Biochemist: The target is an acyl carrier protein from Clostridia, with the sequence MVGIKGVIQLPESIFAKIKPVLEEQFIFEGELTLKTRFLEDLGADSLDIVQLLSDLEDMFDIKMPPEDLVNIQTVGDIVDYIARHTSPAQ

The starting nanobody is QVQLQESGGGLVQAGGSLRLSCAASGSFIIIIVMGWYRQAPGKQRELVAAINDGGGLRYANSVKGRFTISRDNAANTVYLQMNSLKPEDTAVYYCNVWALLPSGRLSDYWGQGTQVTVSS

Here is the predicted structure of the unmutated complex.
């Protein structure tokens, strides 16, 4: 399995994985991008966030407690968070 | 600081019912979300149901129509009525709350877990 040696999850790869989750959960005019804002653009409420975090925790096998997500505003912020917490331990 | 007190678990036959309770106490401005997660041996913890301070509801697909979440805001208590239980519902059930603290910080708190065992 040479192709997975030393591979770091790239933000674009993470975004590609979460984009369908966001599209299923939210009705949004226009194209979802890393700059899309959860509150202002998607109208996310607290239950939307709870559901999203549960789905992402399962998908990436990580923990995403709300106190770690202070100042998370955009899809890009979540992608960066996931990238930092799914990096290879080696 | 928020403390959670869970109750209501136990052993029940398939098709039976249980009602879980979780009471929040301590220092907080408001409990924004209250919910239940479960974890079976060897599996990841999964969201079962959640309810927010405005009465919005969320359920996992596997429990829709069988489980009902509700909350008593005056008592800061969340309930999970579990009907038509299946062996697949066997797990430790955890209460989780998202609290707005007096500091203005949003934080979550977890209960110690209560075992639900559904025998066939």
């Amino acid at each position: 399995m040479v192709g997975i040696k030393g591979v770091i999850q790239l933000p674009e790869s993470i975004f590609a994985k979460i984009k369908p989750v966001l599209e299923e959960q939210f009705i949004f005019e226009g194209e979802l991008t890393l700059k899309t804002r959860f509150l202002e653009d998607l109208g996310a409420d607290s239950l939307d966030i709870v559901q999203l975090l549960s789905d992402l925790e399962d998908m990436f096998d990580i923990k995403m407690p709300p106190e770690d997500l202070v100042n998370i505003q955009t899809v890009g912020d979540i992608v960066d968070y996931i990238a930092r917490h799914t990096s290879p331990a080696q | 600081q928020v403390q959670l007190q869970e109750s209501g678990g136990g052993l029940v036959q398939a098709g039976g019912s249980l009602r879980l309770s979780c009471a929040a106490s301590g220092s907080f401005i408001i409990i924004i979300v209250m919910g239940w997660y479960r974890q079976a041996p060897g599996k990841q913890r999964e969201l079962v149901a959640a309810i927010n301070d405005g009465g919005g509801l969320r359920y996992a697909n596997s429990v829709k129509g069988r489980f009902t979440i509700s909350r008593d805001n005056a008592a800061n208590t969340v309930y999970l009525q579990m009907n038509s239980l299946k062996p697949e519902d066997t797990a430790v059930y955890y209460c989780n709350v998202w609290a707005l603290l007096p500091s203005g910080r949003l934080s979550d708190y977890w209960g110690q877990g209560t075992q639900v065992t559904v025998s066939s």

Structural biologist: All the structures and changes in binding here come from computation, not measurement.

Biochemist: Numbering sequentially along each chain, what does V33L do in the binder's CDR1?

Structural biologist: V33 rests against target S46 and V50. The variant ranks far worse, with no reliable binding pose. Leucine may be too long for this spot.

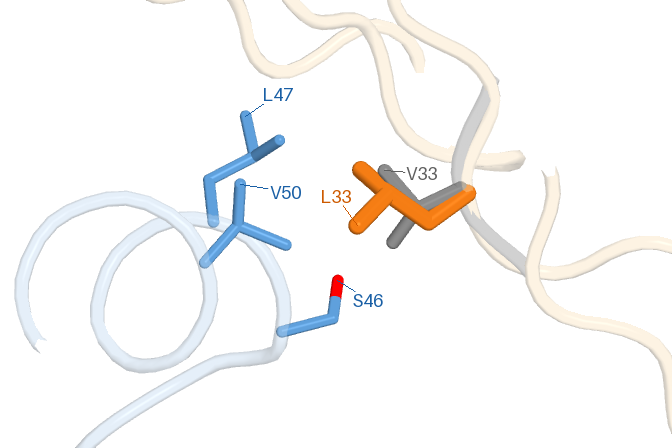
V33L near target S46, L47 and V50, with the old side chain gray, the new one orange and target residues blue. Here and below, any dashes link polar atoms that lie close in one sampled model; only those that persist from model to model count as bonds in the text.

Biochemist: And N52S in CDR2?

Structural biologist: N52 hydrogen-bonds to target S46 and lies against target L47. Serine is predicted to be very damaging, leaving the pose uncertain. It may be too short to make both contacts.

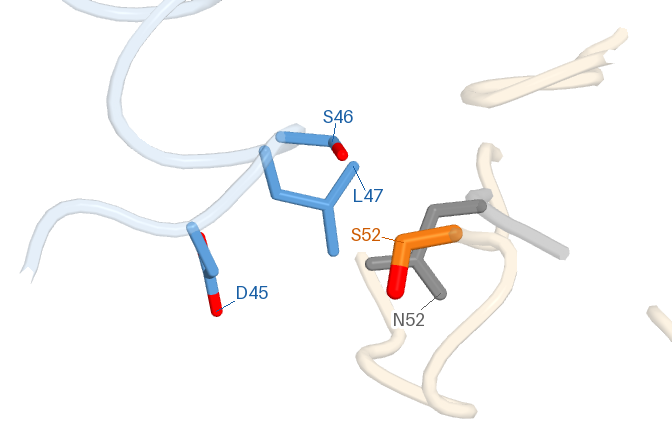
N52S beside target D45, S46 and L47.

Biochemist: What about D108Y in CDR3?

Structural biologist: D108 touches target P66 and sits near the like charge of E67. Tyrosine ranks worse, without a dependable pose. Any relief from repulsion apparently fails to make up for the bulkier ring.

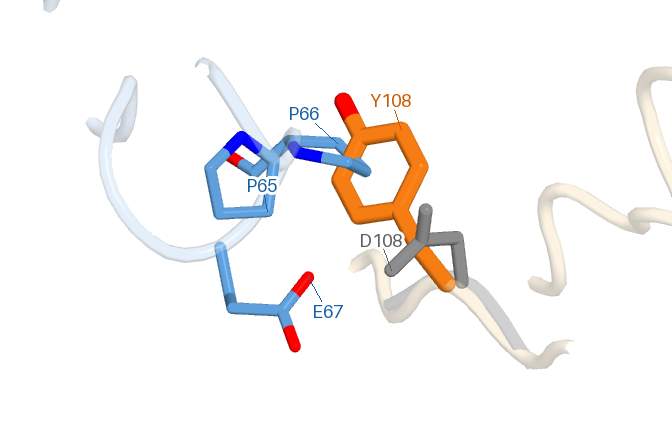
D108Y beside target P65, P66 and E67.

Biochemist: Suppose CDR2 takes A50I/I51Y/N52W together.

Structural biologist: A50 and I51 only graze target L47, while N52 bonds to S46. The variant comes out far behind in the prediction, with no clear placement. Crowding is plausible, but the blame can't be divided.

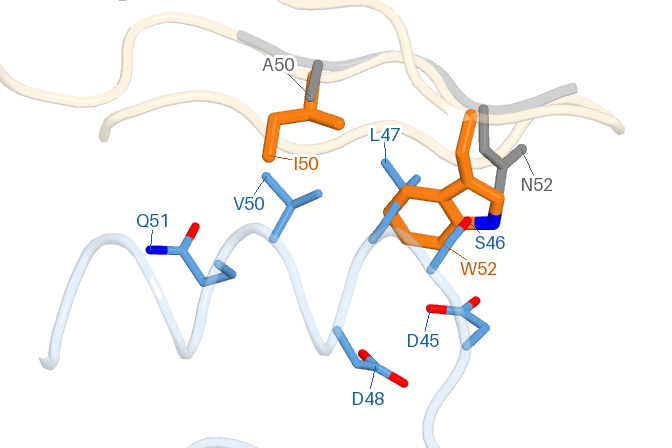
N52W and A50I near target S46, L47 and V50.

Biochemist: How does I51P fare?

Structural biologist: I51 has just that faint contact with target L47. Proline ranks much worse and gives no trustworthy pose. It lacks a backbone NH and could distort the strand leading into N52.

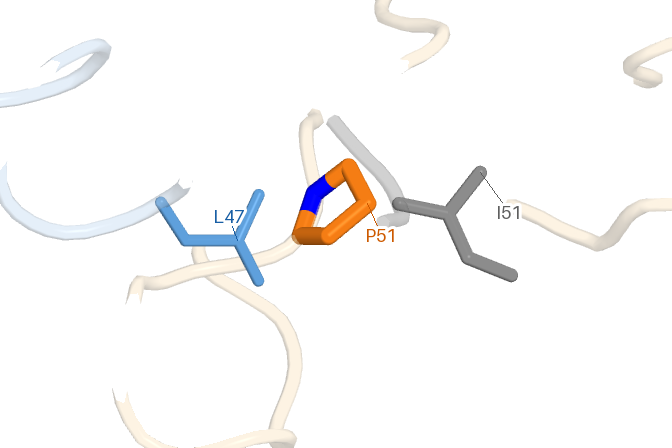
I51P near target L47.

Biochemist: What happens with N52K?

Structural biologist: This replaces the amide bonded to target S46. Predicted binding is far weaker, and the pose is unresolved. Despite acidic target residues nearby, a long, flexible lysine seems a poor substitute for asparagine's compact fit.

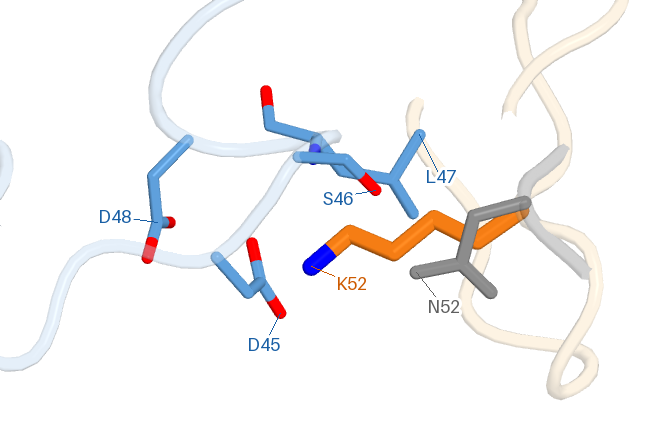
N52K beside target D45, S46, L47 and D48.

Biochemist: And I32T/N52V/L57M?

Structural biologist: I32 brushes target S46, L57 brushes target L47, and N52 contacts both. The combination ranks far worse, with no convincing pose. Valine can't supply the side-chain hydrogen bond, though the other replacements may contribute.

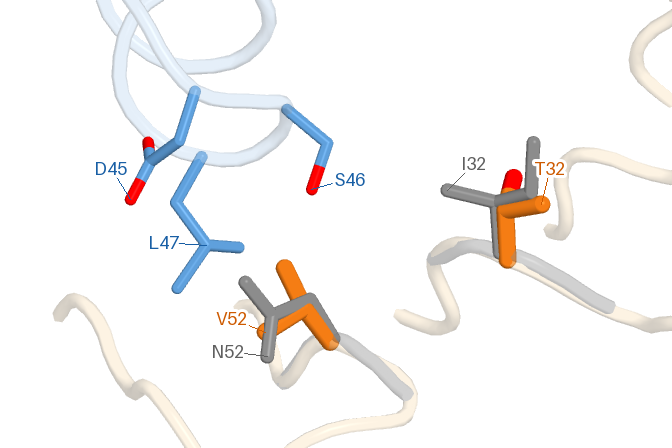
N52V and I32T near target D45, S46 and L47.

Biochemist: What does L106I do in CDR3?

Structural biologist: L106 leans on target P66. Isoleucine ranks better, making this the running best. It touches the same proline, so the contacts don't explain the gain; earlier branching might steady the loop.

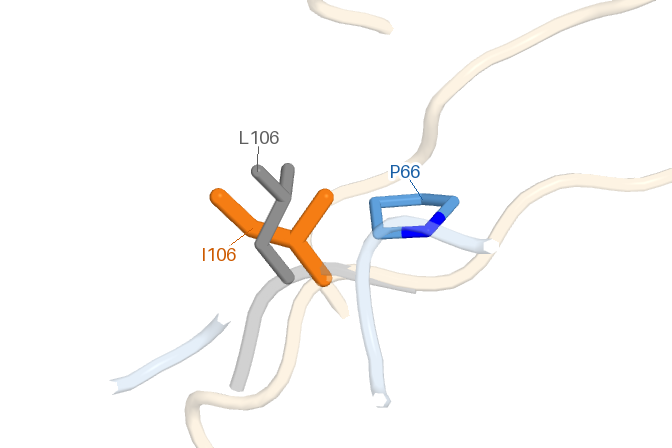
L106I beside target P66.

Biochemist: On that background, how about D108H?

Structural biologist: D108 still lies against target P66, near E67. Histidine is predicted to be severely damaging, with no reliable pose. As with tyrosine, a ring may fit poorly here.

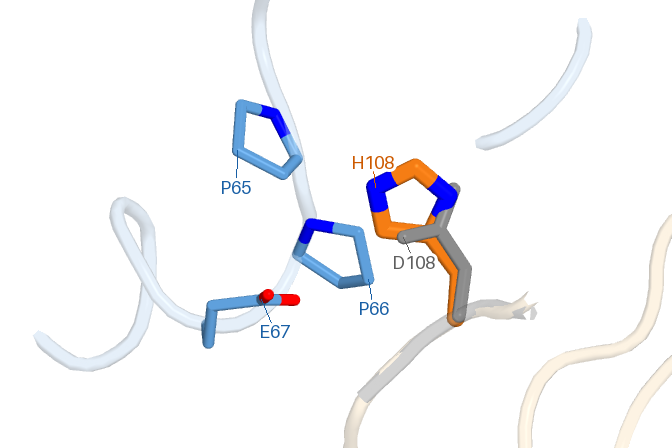
D108H beside target P65, P66 and E67.

Biochemist: And N52G/L57W/S107R?

Structural biologist: N52 holds target S46, and L57 skims target L47. S107, initially hydrogen-bonded to target E67, now only grazes it and P66. The variant falls far behind in the prediction and has no settled pose. Losing asparagine is a likely cause, though it isn't isolated here.

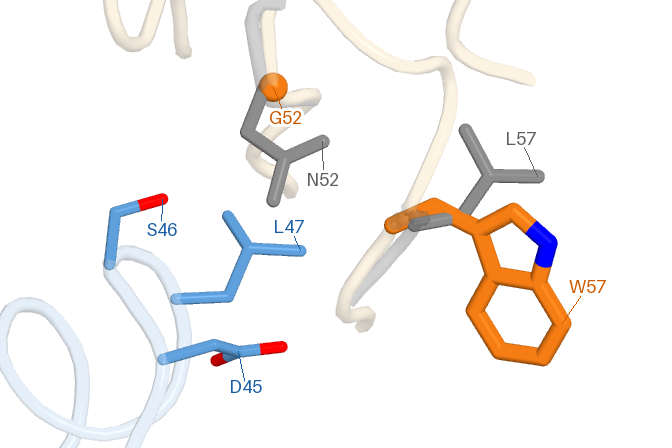
L57W and N52G near target D45, S46 and L47.

Biochemist: What about R58L in CDR2?

Structural biologist: R58 rests on target L47 and forms a salt bridge with D48. The replacement is predicted to be advantageous and joins L106I in the running best. L58 meets target Q51, which binder L47 releases, and binder V33 gains contact with target L47. This repacking may outweigh the lost salt bridge.

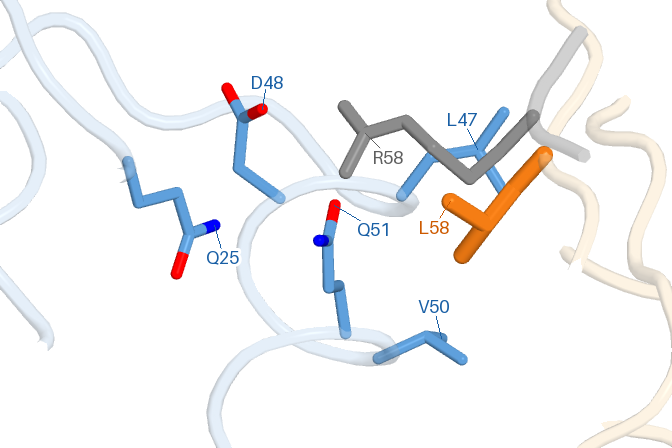
R58L near target L47, D48 and Q51.

Biochemist: What does L57M do alone?

Structural biologist: L57 hardly reaches target L47. Methionine is predicted to be tolerated, ranking about the same, and isn't kept. Its contact is equally faint, though binder V33 loses target L47. Position 57 seems peripheral.

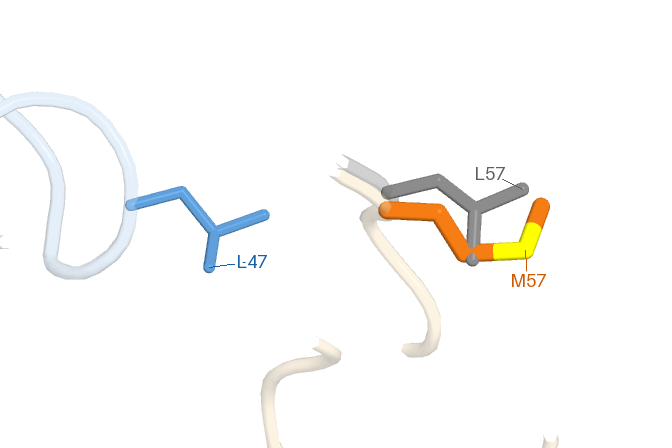
L57M near target L47.

Biochemist: How does D108Y fare on the running best?

Structural biologist: Here D108 touches target P66 and makes a backbone hydrogen bond with E67. The variant ranks worse. Y108 lies against both, and binder R45 and W110 gain polar contacts with target E57 and E67. But binder V33 loses target L47 and V50, and binder W98 loses L53 while gaining S46. The nonpolar packing probably matters more.

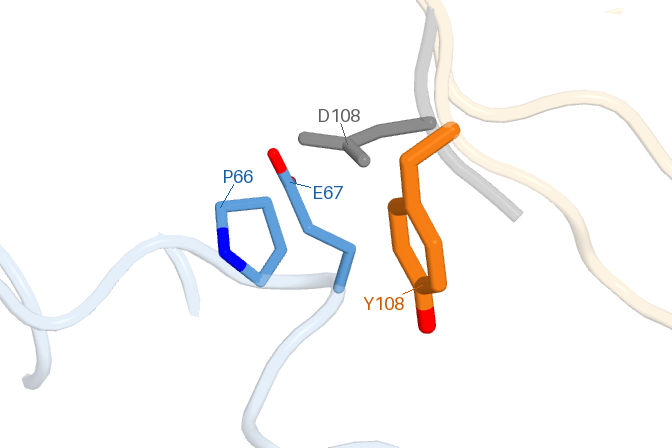
D108Y beside target P66 and E67.

Biochemist: And S107H?

Structural biologist: S107 makes only glancing contact with target P66 and E67. The ranking is essentially unchanged, so serine stays. Histidine does settle against E67, apparently to little benefit.

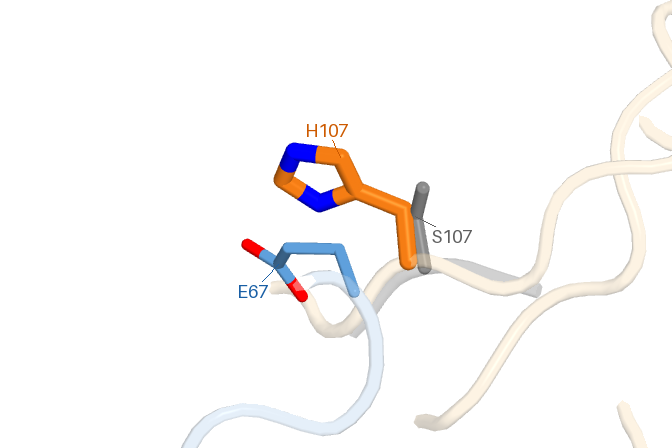
S107H beside target E67.

Biochemist: What comes of D108W?

Structural biologist: Again this replaces the aspartate next to target P66 and E67. The variant is predicted to bind much more weakly. W108 contacts target L53 and P66, while binder W98 loses both and picks up S46. The new ring seems to displace the existing one.

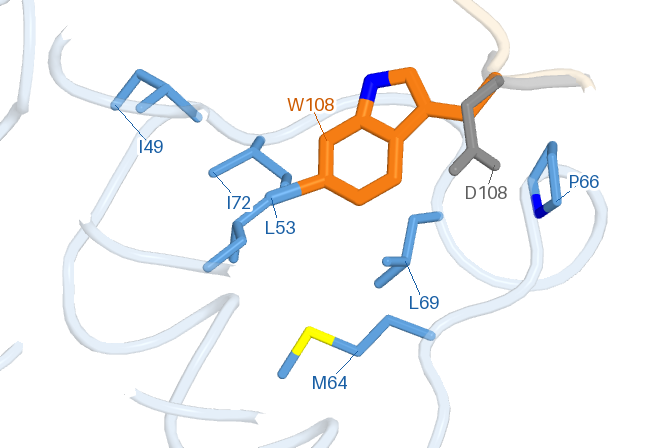
D108W near target I49, L53 and P66.

Biochemist: How about I51V/G56R/S107Y?

Structural biologist: I51 and G56 in CDR2 scarcely touch target L47, and S107 grazes P66 and E67. The trio comes out ahead in the prediction, and all three enter the running best. R56 lies along target D45 and L47, forming salt bridges with D45 and D48. Y107 rests on target E67, and V51 stays marginal. The charge pairing is an appealing explanation, but this variant can't apportion credit.

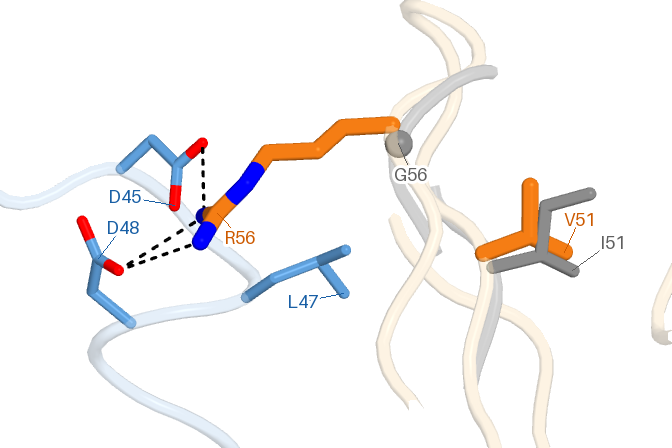
G56R and I51V near target D45, L47 and D48.

Biochemist: Then what does R56I do?

Structural biologist: It replaces the arginine that touches target L47 and pairs with D45 and D48. Isoleucine ranks far worse. It keeps only the L47 contact, suggesting that the salt bridges matter and nonpolar contact alone is insufficient.

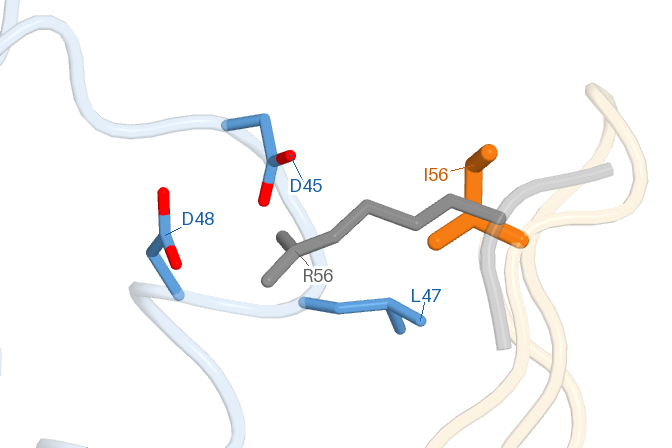
R56I beside target D45, L47 and D48.

Biochemist: And W98Y in CDR3?

Structural biologist: W98 spans target I49, V50, L53 and P66. Tyrosine is predicted to bind more weakly. It retains just V50 and P66; binder L47 also loses target V50, while binder V33 gains S46. The smaller ring probably covers too little of this hydrophobic patch.

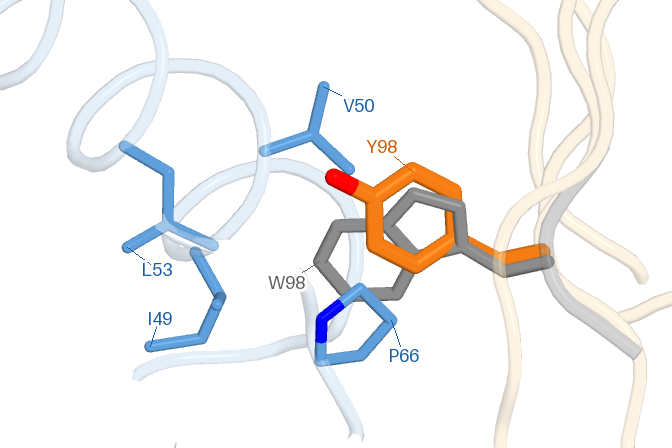
W98Y beside target I49, V50, L53 and P66.

Biochemist: What about A50S/R56Y/I106N?

Structural biologist: A50 brushes target L47, R56 pairs with D45 and D48, and I106 rests on P66. The variant ranks much worse, and the nanobody adopts a different pose. Y56 hydrogen-bonds to target K19 and E23 and touches P20, N106 bonds to the backbone of target M59, and S50 grazes A16. Losing charged and nonpolar anchors together may unseat the binder, but their effects can't be separated.

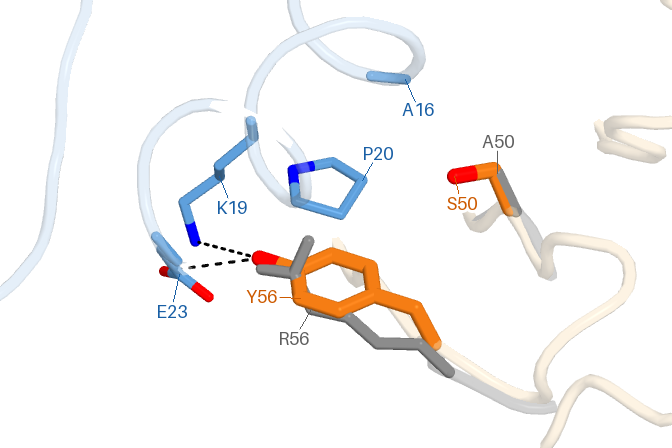
R56Y and A50S near target A16, K19, P20 and E23.

Biochemist: Which design is best overall?

Structural biologist: The one carrying I51V/G56R/R58L/L106I/S107Y. It ranks far better than the start, and its predicted interface is moderately confident. Its sequence is QVQLQESGGGLVQAGGSLRLSCAASGSFIIIIVMGWYRQAPGKQRELVAAVNDGGRLLYANSVKGRFTISRDNAANTVYLQMNSLKPEDTAVYYCNVWALLPSGRIYDYWGQGTQVTVSS

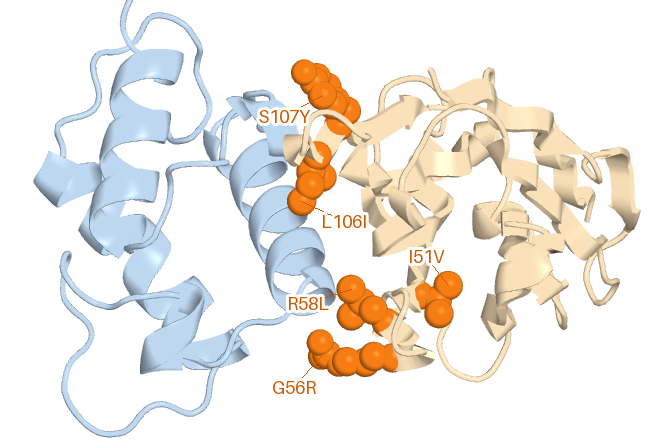
The final complex, with the target pale blue, the binder pale orange and side chains differing from the start as orange spheres.

Biochemist: So what does this target want from a binder?

Structural biologist: The predictions favor nonpolar cover for the helical surface around target L47 through L53 and for P66, with polar partners alongside. On the binder, that means a large aromatic, W98, across target I49, V50, L53 and P66, and a compact V33 against target L47 and V50. Binder I106 suits target P66, and binder L58 suits Q51. Asparagine at binder position 52 supplies the hydrogen bond to target S46, and a long, positive R56 engages target D45 and D48. Binder position 107 accepts a ring against target E67, though tyrosine's own benefit is untested.

The predictions argue against replacing N52, lengthening V33, shrinking W98, removing the charge at 56 or putting proline at 51. They also disfavor rings at binder position 108, even though its aspartate sits near target E67. Extra contacts appear to be a poor trade when they disturb the packing of V33 and W98.